Minibinder designs against a PPPDE domain-containing protein

The target was a PPPDE domain-containing protein from Fomitopsis schrenkii, possibly a single domain of it.

Target sequence: MRNYRVYLAQYSGNVHRPNDPNRHMEIVVITRLEGKTEIGIAFHITGDTTSWRFTVTEDLHWINSAYCGRIPLGTIPATPTALQALENLLRTNHIYHNDAMFNCQRWAWTAGLLMIEHKYPVIEFPHDFRAFLEAMEASYGNWNNGNDSD

Starting binder: MTLEEEIEELLERLKNDEFSKESEFSREYKRISKKYGAEEAKKVYIKVLKENGFKIEIHDNIVYIKGIPKNQ

In silico complex, binder last:
């Protein structure tokens, strides 16, 4: 059975600002290739502190000027059922409103923890938010230096 | 070269399927952005994308490419 690769990816509109606390973060599943371009589906939240909502972005050409690194979250079976199950799970990840400490980064971190809780084969995922941010900063550094694997 | 010319060249390479990883594309964009300034580079990037028939969506200040025009 073939698998889809799953990632937690980050994006910055200002690539000159390391440690940007406002980097956008998404769970991305790569589902196919068109030529060399990866096509996928992103699960994330969009909006602001009063309006955060779960959002599915389909048919994402995985070519993005703001991309600045990703960490692997393992794989899922390459079936419509497995993909729908992951979407259904991630839709249950709690979204807080009117909470200045809550944003897409915290949502993405707890999404990874939820996947582990539900027995997805996620490897070496940080169980502390500070450690998570350090891992994402290391991923940024690897991207910035041309040392990114994958 | 001007900023617009560098962006046109970048997008022509994309249409020619010259990037195998998102990290390669975004590093090239970073080089352009660093040379001309992030705000101006992004403005021109969006303009040139639209002028060349790319389909895009913008969420949280991020430009997502949803369609790449065909090359012959």

All structures and binding outcomes below came from computed predictions, and none was measured.

Design 1. The starting binder received S20Q, K21M, F25K and G67H. F25, in its second helix, had rested against target I63, N64 and S65, while S20, K21 and G67 only grazed target K36, D150 and H61, respectively. The result was a large predicted loss. No reliable complex emerged. Replacing an interface aromatic ring with a charge was a plausible cause, though F25K was not tested alone.

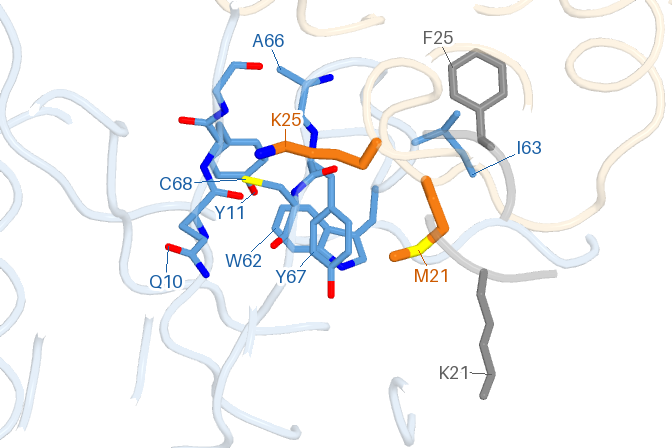
F25K and K21M overlaid on the earlier pose, with old side chains in gray, new ones in orange and target residues, including W62, I63 and Y67, in blue. In every panel, a dashed line is a polar contact in that particular model; the text follows the consensus of the predictions, so the two can differ.

Design 2. D17L and K21R changed a binder loop. D17 had lain against target G35 and K36, hydrogen bonding to the K36 backbone, and K21 had brushed target D150. Predicted binding was weaker. R21 formed a salt bridge with D150, but L17 only skimmed target T37, and binder I65 lost its backbone pairing with target H61. The lost hydrogen bonds may have outweighed the new charge pair.

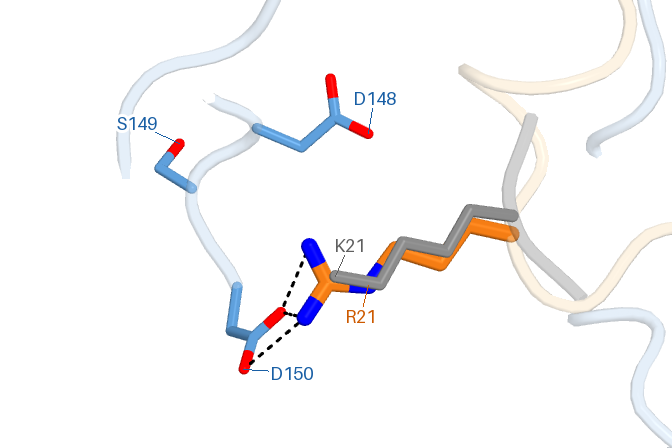
K21R with target D148, S149 and D150.

Design 3. K30R altered a second-helix lysine that touched target W143 and hydrogen bonded to N144. The mutation was predicted to be neutral. Arginine kept these interactions and reached target H16, while binder S26 lost its packing against W143. Either long, basic side chain seemed to serve.

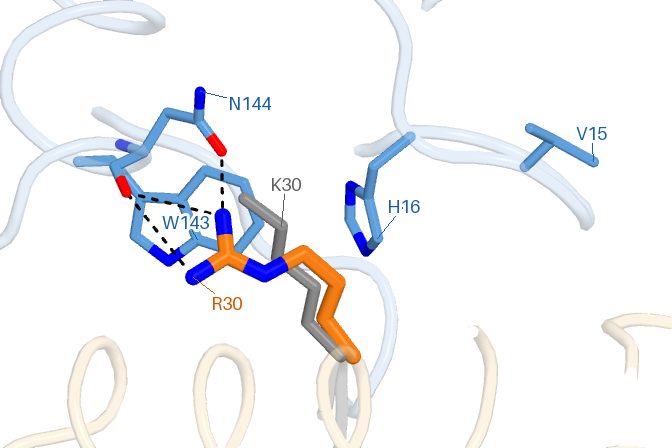
K30R with target H16, W143 and N144.

Design 4. K34Y was paired with G67A. K34, in the second helix, had leaned on target H16, and G67, in the second strand, had grazed target H61. This design was expected to be a stronger binder and became the running best. Y34 hydrogen bonded to the H16 backbone, binder K30 and A38 gained contact with target H16 and V15, respectively, and A67 remained peripheral. A closer fit to this target loop may have explained the gain, though neither mutation was isolated.

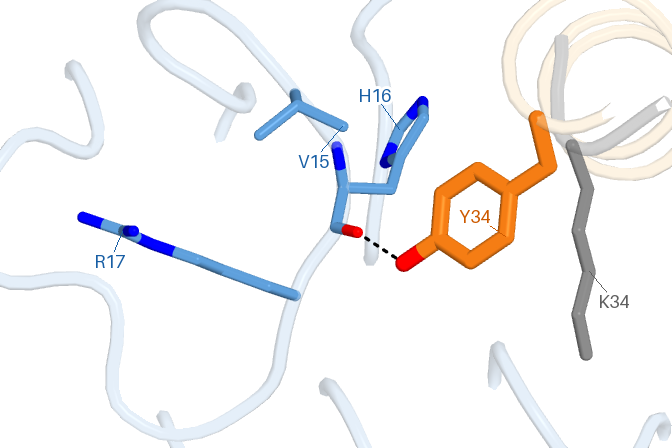
K34Y with target V15, H16 and R17.

Design 5. E22P replaced a second-helix glutamate that touched target I63 and Y67 and formed a salt bridge with R70, but also sat near the target's acidic E38 and D150. Predicted binding was essentially unchanged, and the mutation was not kept. Proline lay against target W62 and Y67. Relief from repulsion may have been offset by the lost salt bridge.

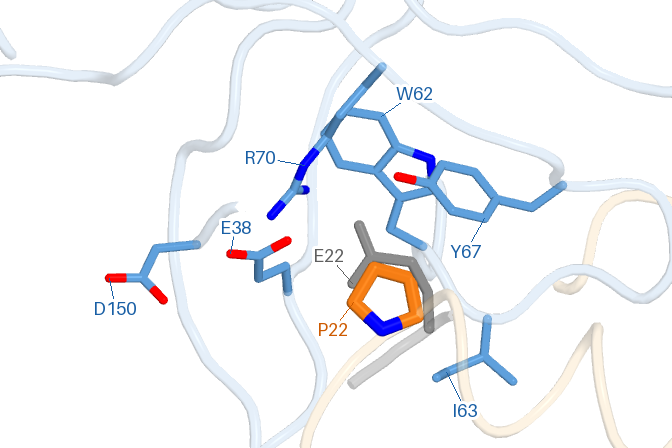
E22P with target E38, W62, Y67, R70 and D150.

Design 6. I62A shortened a second-strand side chain that nestled against target Y11 and A66. It was predicted to be strongly deleterious. Alanine lost Y11 and scarcely reached A66, and binder F25 lost contact with target S65. The isoleucine's nonpolar bulk was probably needed to fill this site.

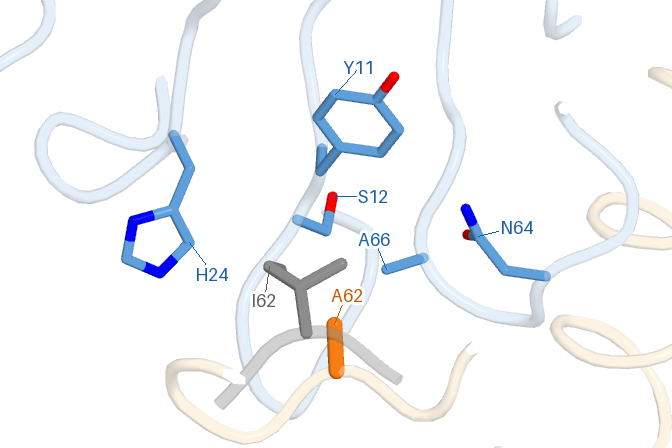
I62A with target Y11, H24 and A66.

Design 7. L14P was combined with A67Q. L14, in the first helix, had contacted target I63, while A67 lay at the edge of target H61. Predicted binding was far weaker. The binder could not be placed with confidence. Proline lacks a backbone amide hydrogen and may have distorted the helix, although glutamine could also have contributed.

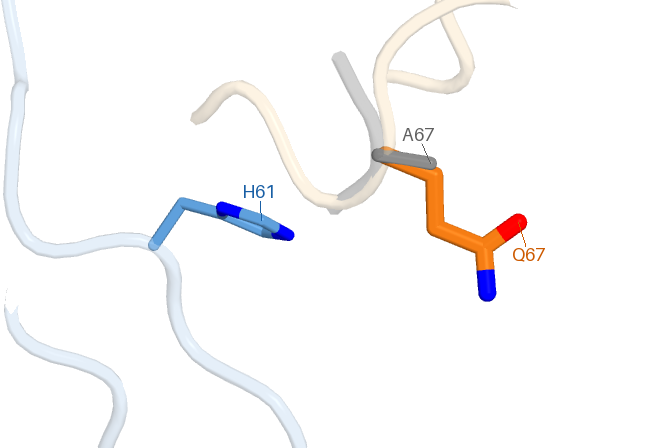
A67Q overlaid on the earlier pose beside target H61.

Design 8. S26Y changed a second-helix serine tucked against target S65, Y67 and W143, with hydrogen bonds to W143 and the Y67 backbone. A large predicted loss followed. Tyrosine touched target V15 and W143 but made neither bond, and binder S23 and R27 lost interactions with W143. The ring was probably too large for a site suited to a small hydroxyl side chain.

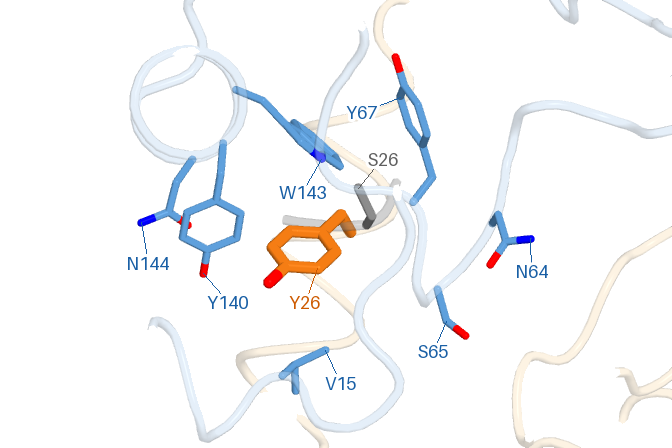
S26Y with target V15, S65, Y67 and W143.

Design 9. D60Y and K66N were made together. Loop residue D60 had touched target T46, and K66, in the second strand, had hydrogen bonded to the backbone of target E58 and, through its own backbone, to H61. The design was expected to be a much weaker binder. Y60 kept T46 and bonded to the target's G47 backbone, but N66 only brushed target D59 and H61. The contacts did not establish which mutation was responsible.

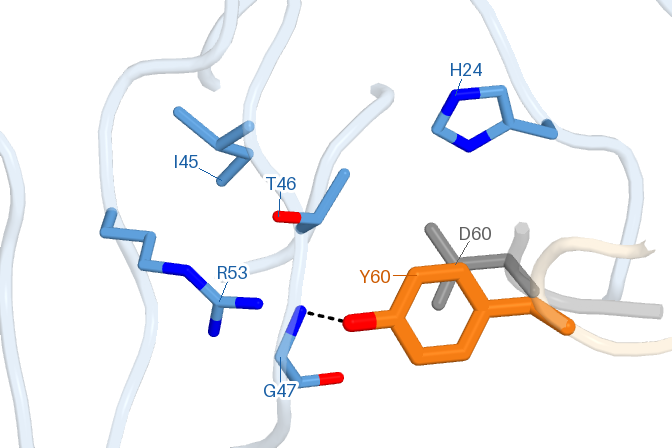
D60Y with target I45, T46 and G47.

Design 10. E22K reversed the charge of the glutamate that lay between the target's acidic E38 and D150 and basic R70. It was predicted to be beneficial and joined the running best. Lysine formed a salt bridge with E38, and binder K21 gained a hydrogen bond to the target's G146 backbone, although binder L14 and F25 lost contact with target I63. Since proline had been neutral, the gain probably came from adding a favorable interaction rather than merely removing the acid.

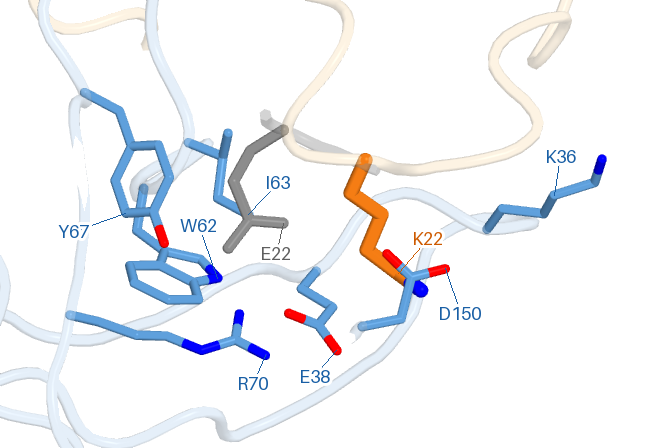
E22K with target E38, R70 and D150.

Design 11. F25L and A38G made two binder side chains smaller. F25 had covered target N64 and S65, and A38, in the third helix, had touched target V15. Predicted binding was much weaker. L25 retained only N64, and G38 merely grazed target N14. Reduced packing was a likely cause, and glycine may also have loosened the helix.

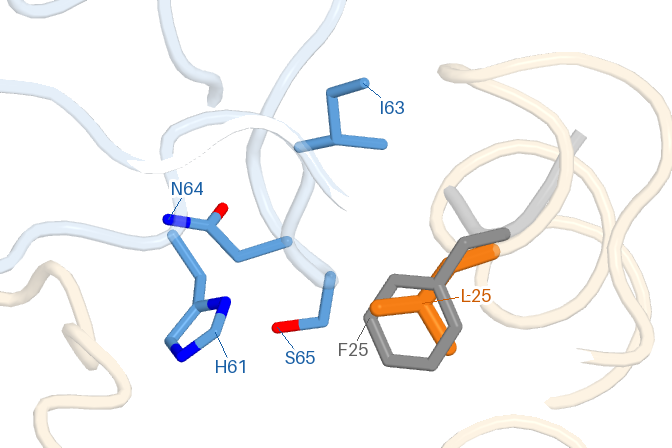
F25L with target I63, N64 and S65.

Design 12. The mutations were L14A, D17T, Y45E and K66R. In the running best, L14 touched target H61, D17 and K66 bonded to the backbones of target K36 and E58, respectively, and third-helix Y45 rested on target S65. The set was predicted to be strongly deleterious. T17 had no lasting target contact and R66 hardly reached E58, though A14 met target I63 and E45 hydrogen bonded to S65. Shrinking L14 and charging position 45 may also have disturbed the binder's own packing.

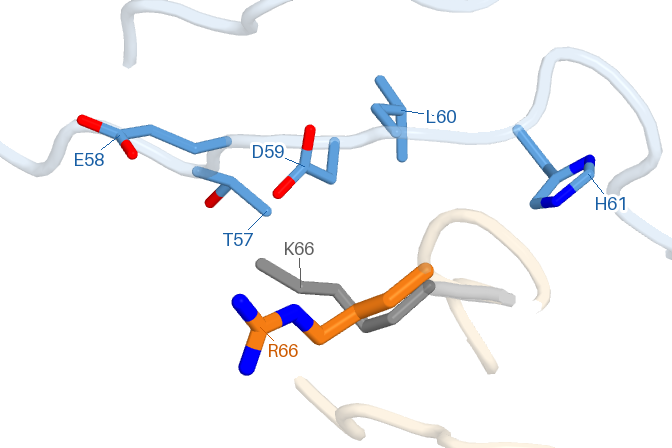
K66R with target E58, D59 and H61.

Design 13. This design carried K22N, K30R, K42Y and A67G. K22 had paired with target E38, and K30 had contacted target H16, W143 and N144. Third-helix K42 had grazed target G13, while A67 had no steady partner. The outcome was a predicted gain, and all four mutations entered the running best. N22 hydrogen bonded to the backbones of target W62 and N64 and touched I63 and Y67, while Y42 lay against target V15. R30 kept W143 and N144, and G67 brushed target H61. As K30R had been neutral earlier, the new interactions at 22 and 42 were the likelier contributors, though neither was isolated.

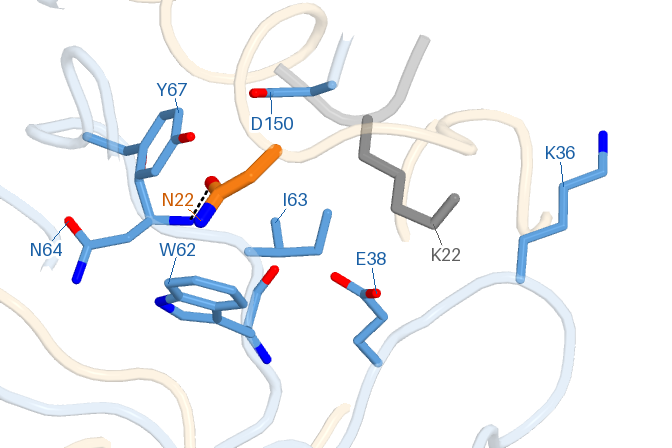
K22N with target W62, I63, N64 and Y67.

Design 14. S26A, R31K, N61L and K66L came next. S26 had hydrogen bonded to target Y67 and W143, and K66 to target E58 and H61. N61 had skimmed target G13, and R31 had no persistent contact. Predicted binding was far weaker. The model gave no dependable binding arrangement. Loss of the S26 hydroxyl was a possible cause, consistent with design 8, but the other mutations could not be excluded.

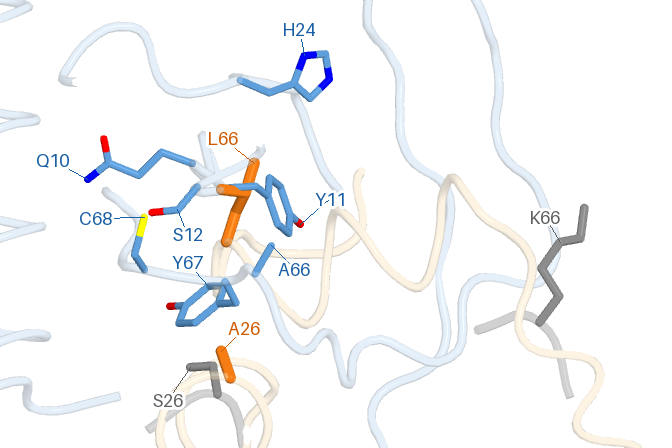
S26A and K66L overlaid on the earlier pose, with target Y11, A66 and Y67.

Design 15. K66V alone replaced the lysine that bonded to target E58 and H61. The mutation was predicted to be neutral and was not retained. Valine made neither bond and rested against target D59. Those bonds therefore appeared dispensable, perhaps because valine suits a strand and offered packing instead, so their loss was a poor explanation for designs 9, 12 and 14.

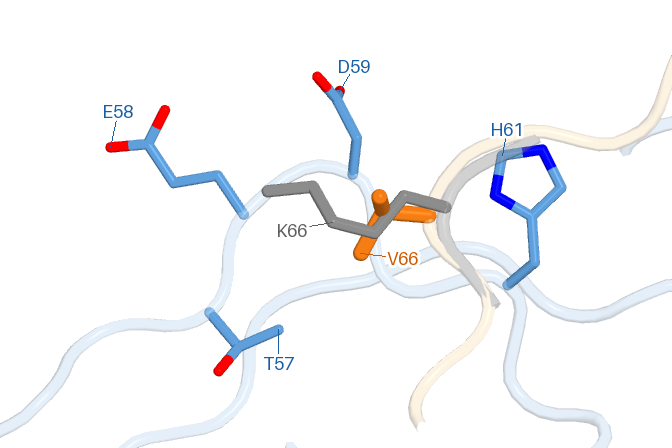
K66V with target E58, D59 and H61.

Design 16. Y29L replaced a second-helix tyrosine that lay against target S65. The design was expected to be a much weaker binder. Leucine still touched S65, but binder S26 no longer did, and binder N22 and E39 lost hydrogen bonds to target N64 and H16, respectively. The ring may have held neighboring side chains in position.

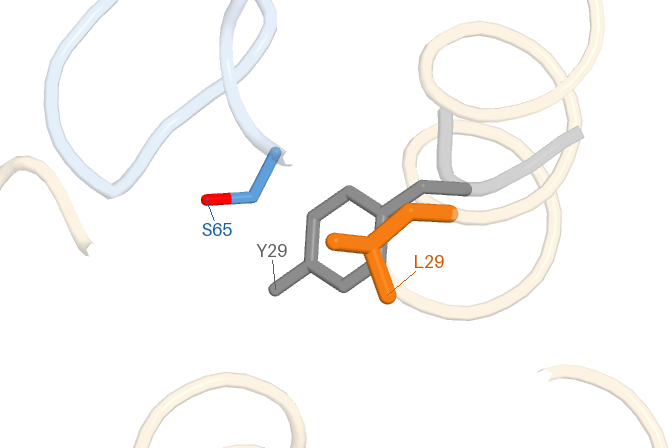
Y29L beside target S65.

Design 17. K21H, E39D, Y42F and I68L were combined. K21 had touched target D150, and I68 target H61. In the third helix, E39 and Y42 had both contacted target V15, with E39 also hydrogen bonding to H16. The result was a large predicted loss. H21 bonded to target R70 and D150, but D39 switched to target N14, F42 lost steady contact and L68 only grazed H61. A looser hold on V15 and H16 was one plausible explanation.

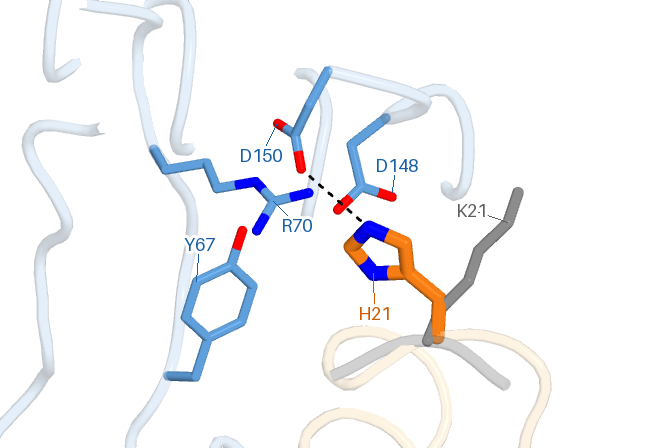
K21H with target R70, D148 and D150.

Design 18. D17M accompanied Y34R. D17 had contacted target G35 and bonded to the K36 backbone, while Y34 by now only brushed target N19. Predicted binding stayed about the same, and the running best was retained. M17 lightly touched target E34, K36 and T37, and R34 grazed target N144. Neither original side chain seemed essential here, which cautioned against blaming D17 alone in designs 2 and 12.

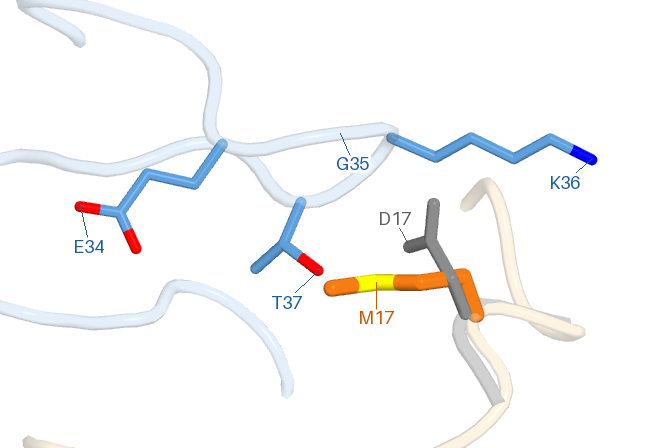
D17M with target E34, G35, K36 and T37.

Design 19. The mutations were L14F, F19W, Y34V and I65D. L14 had touched target I63, F19 had skimmed target K36 and I63, and Y34 had brushed target N19. Second-strand I65 had lain against target H61 and paired with its backbone. Together they were predicted to be strongly deleterious. No credible pose was found. Aspartate is poorly suited to strands and may have disrupted that pairing, though the larger rings could also have crowded the fold.

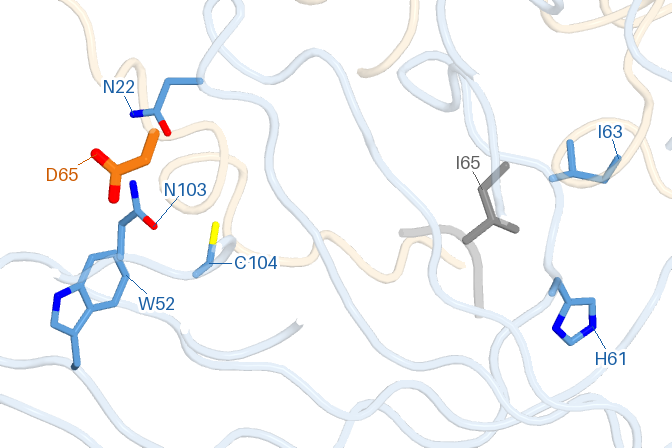
I65D overlaid on the earlier pose, with target W52, H61 and I63.

The best overall was design 13, which was expected to be a much stronger binder than the start. Its net mutations were E22N, K30R, K34Y and K42Y, with position 67 back to glycine.

Final binder: MTLEEEIEELLERLKNDEFSKNSEFSREYRRISYKYGAEEAYKVYIKVLKENGFKIEIHDNIVYIKGIPKNQ

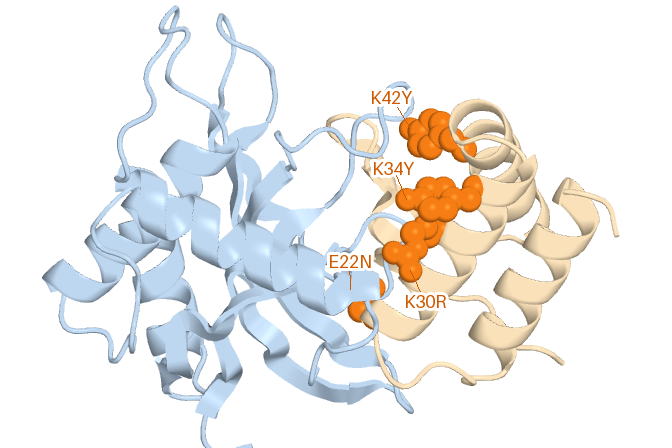
The final complex, with the target in pale blue, the binder in pale orange and side chains differing from the start as orange spheres.

The predictions favored a binder that met the target's H61–Y67 stretch with both a helix and a strand. In the helix, they favored a small hydrogen-bonding serine at 26, between target Y67 and W143, and a tyrosine at 29 against target S65. Phenylalanine at 25 also appeared useful, although it was never changed alone. Position 22 did best with lysine pairing with target E38 or, alongside other mutations, asparagine bonding to the target backbone. Either lysine or arginine suited position 30, beside target W143 and N144.

In the strand, the predictions favored a bulky nonpolar residue at 62 against target Y11 and A66. The best design also kept Y64 bonded to target E26 and I65 paired with target H61, and its E39 and Y42 held the target's V15–H16 loop. Positions 17, 34 and 66 tolerated some substitutions. The clearest things to avoid were a large ring at 26, alanine at 62 and leucine in place of the ring at 29, each of which alone brought a large predicted loss.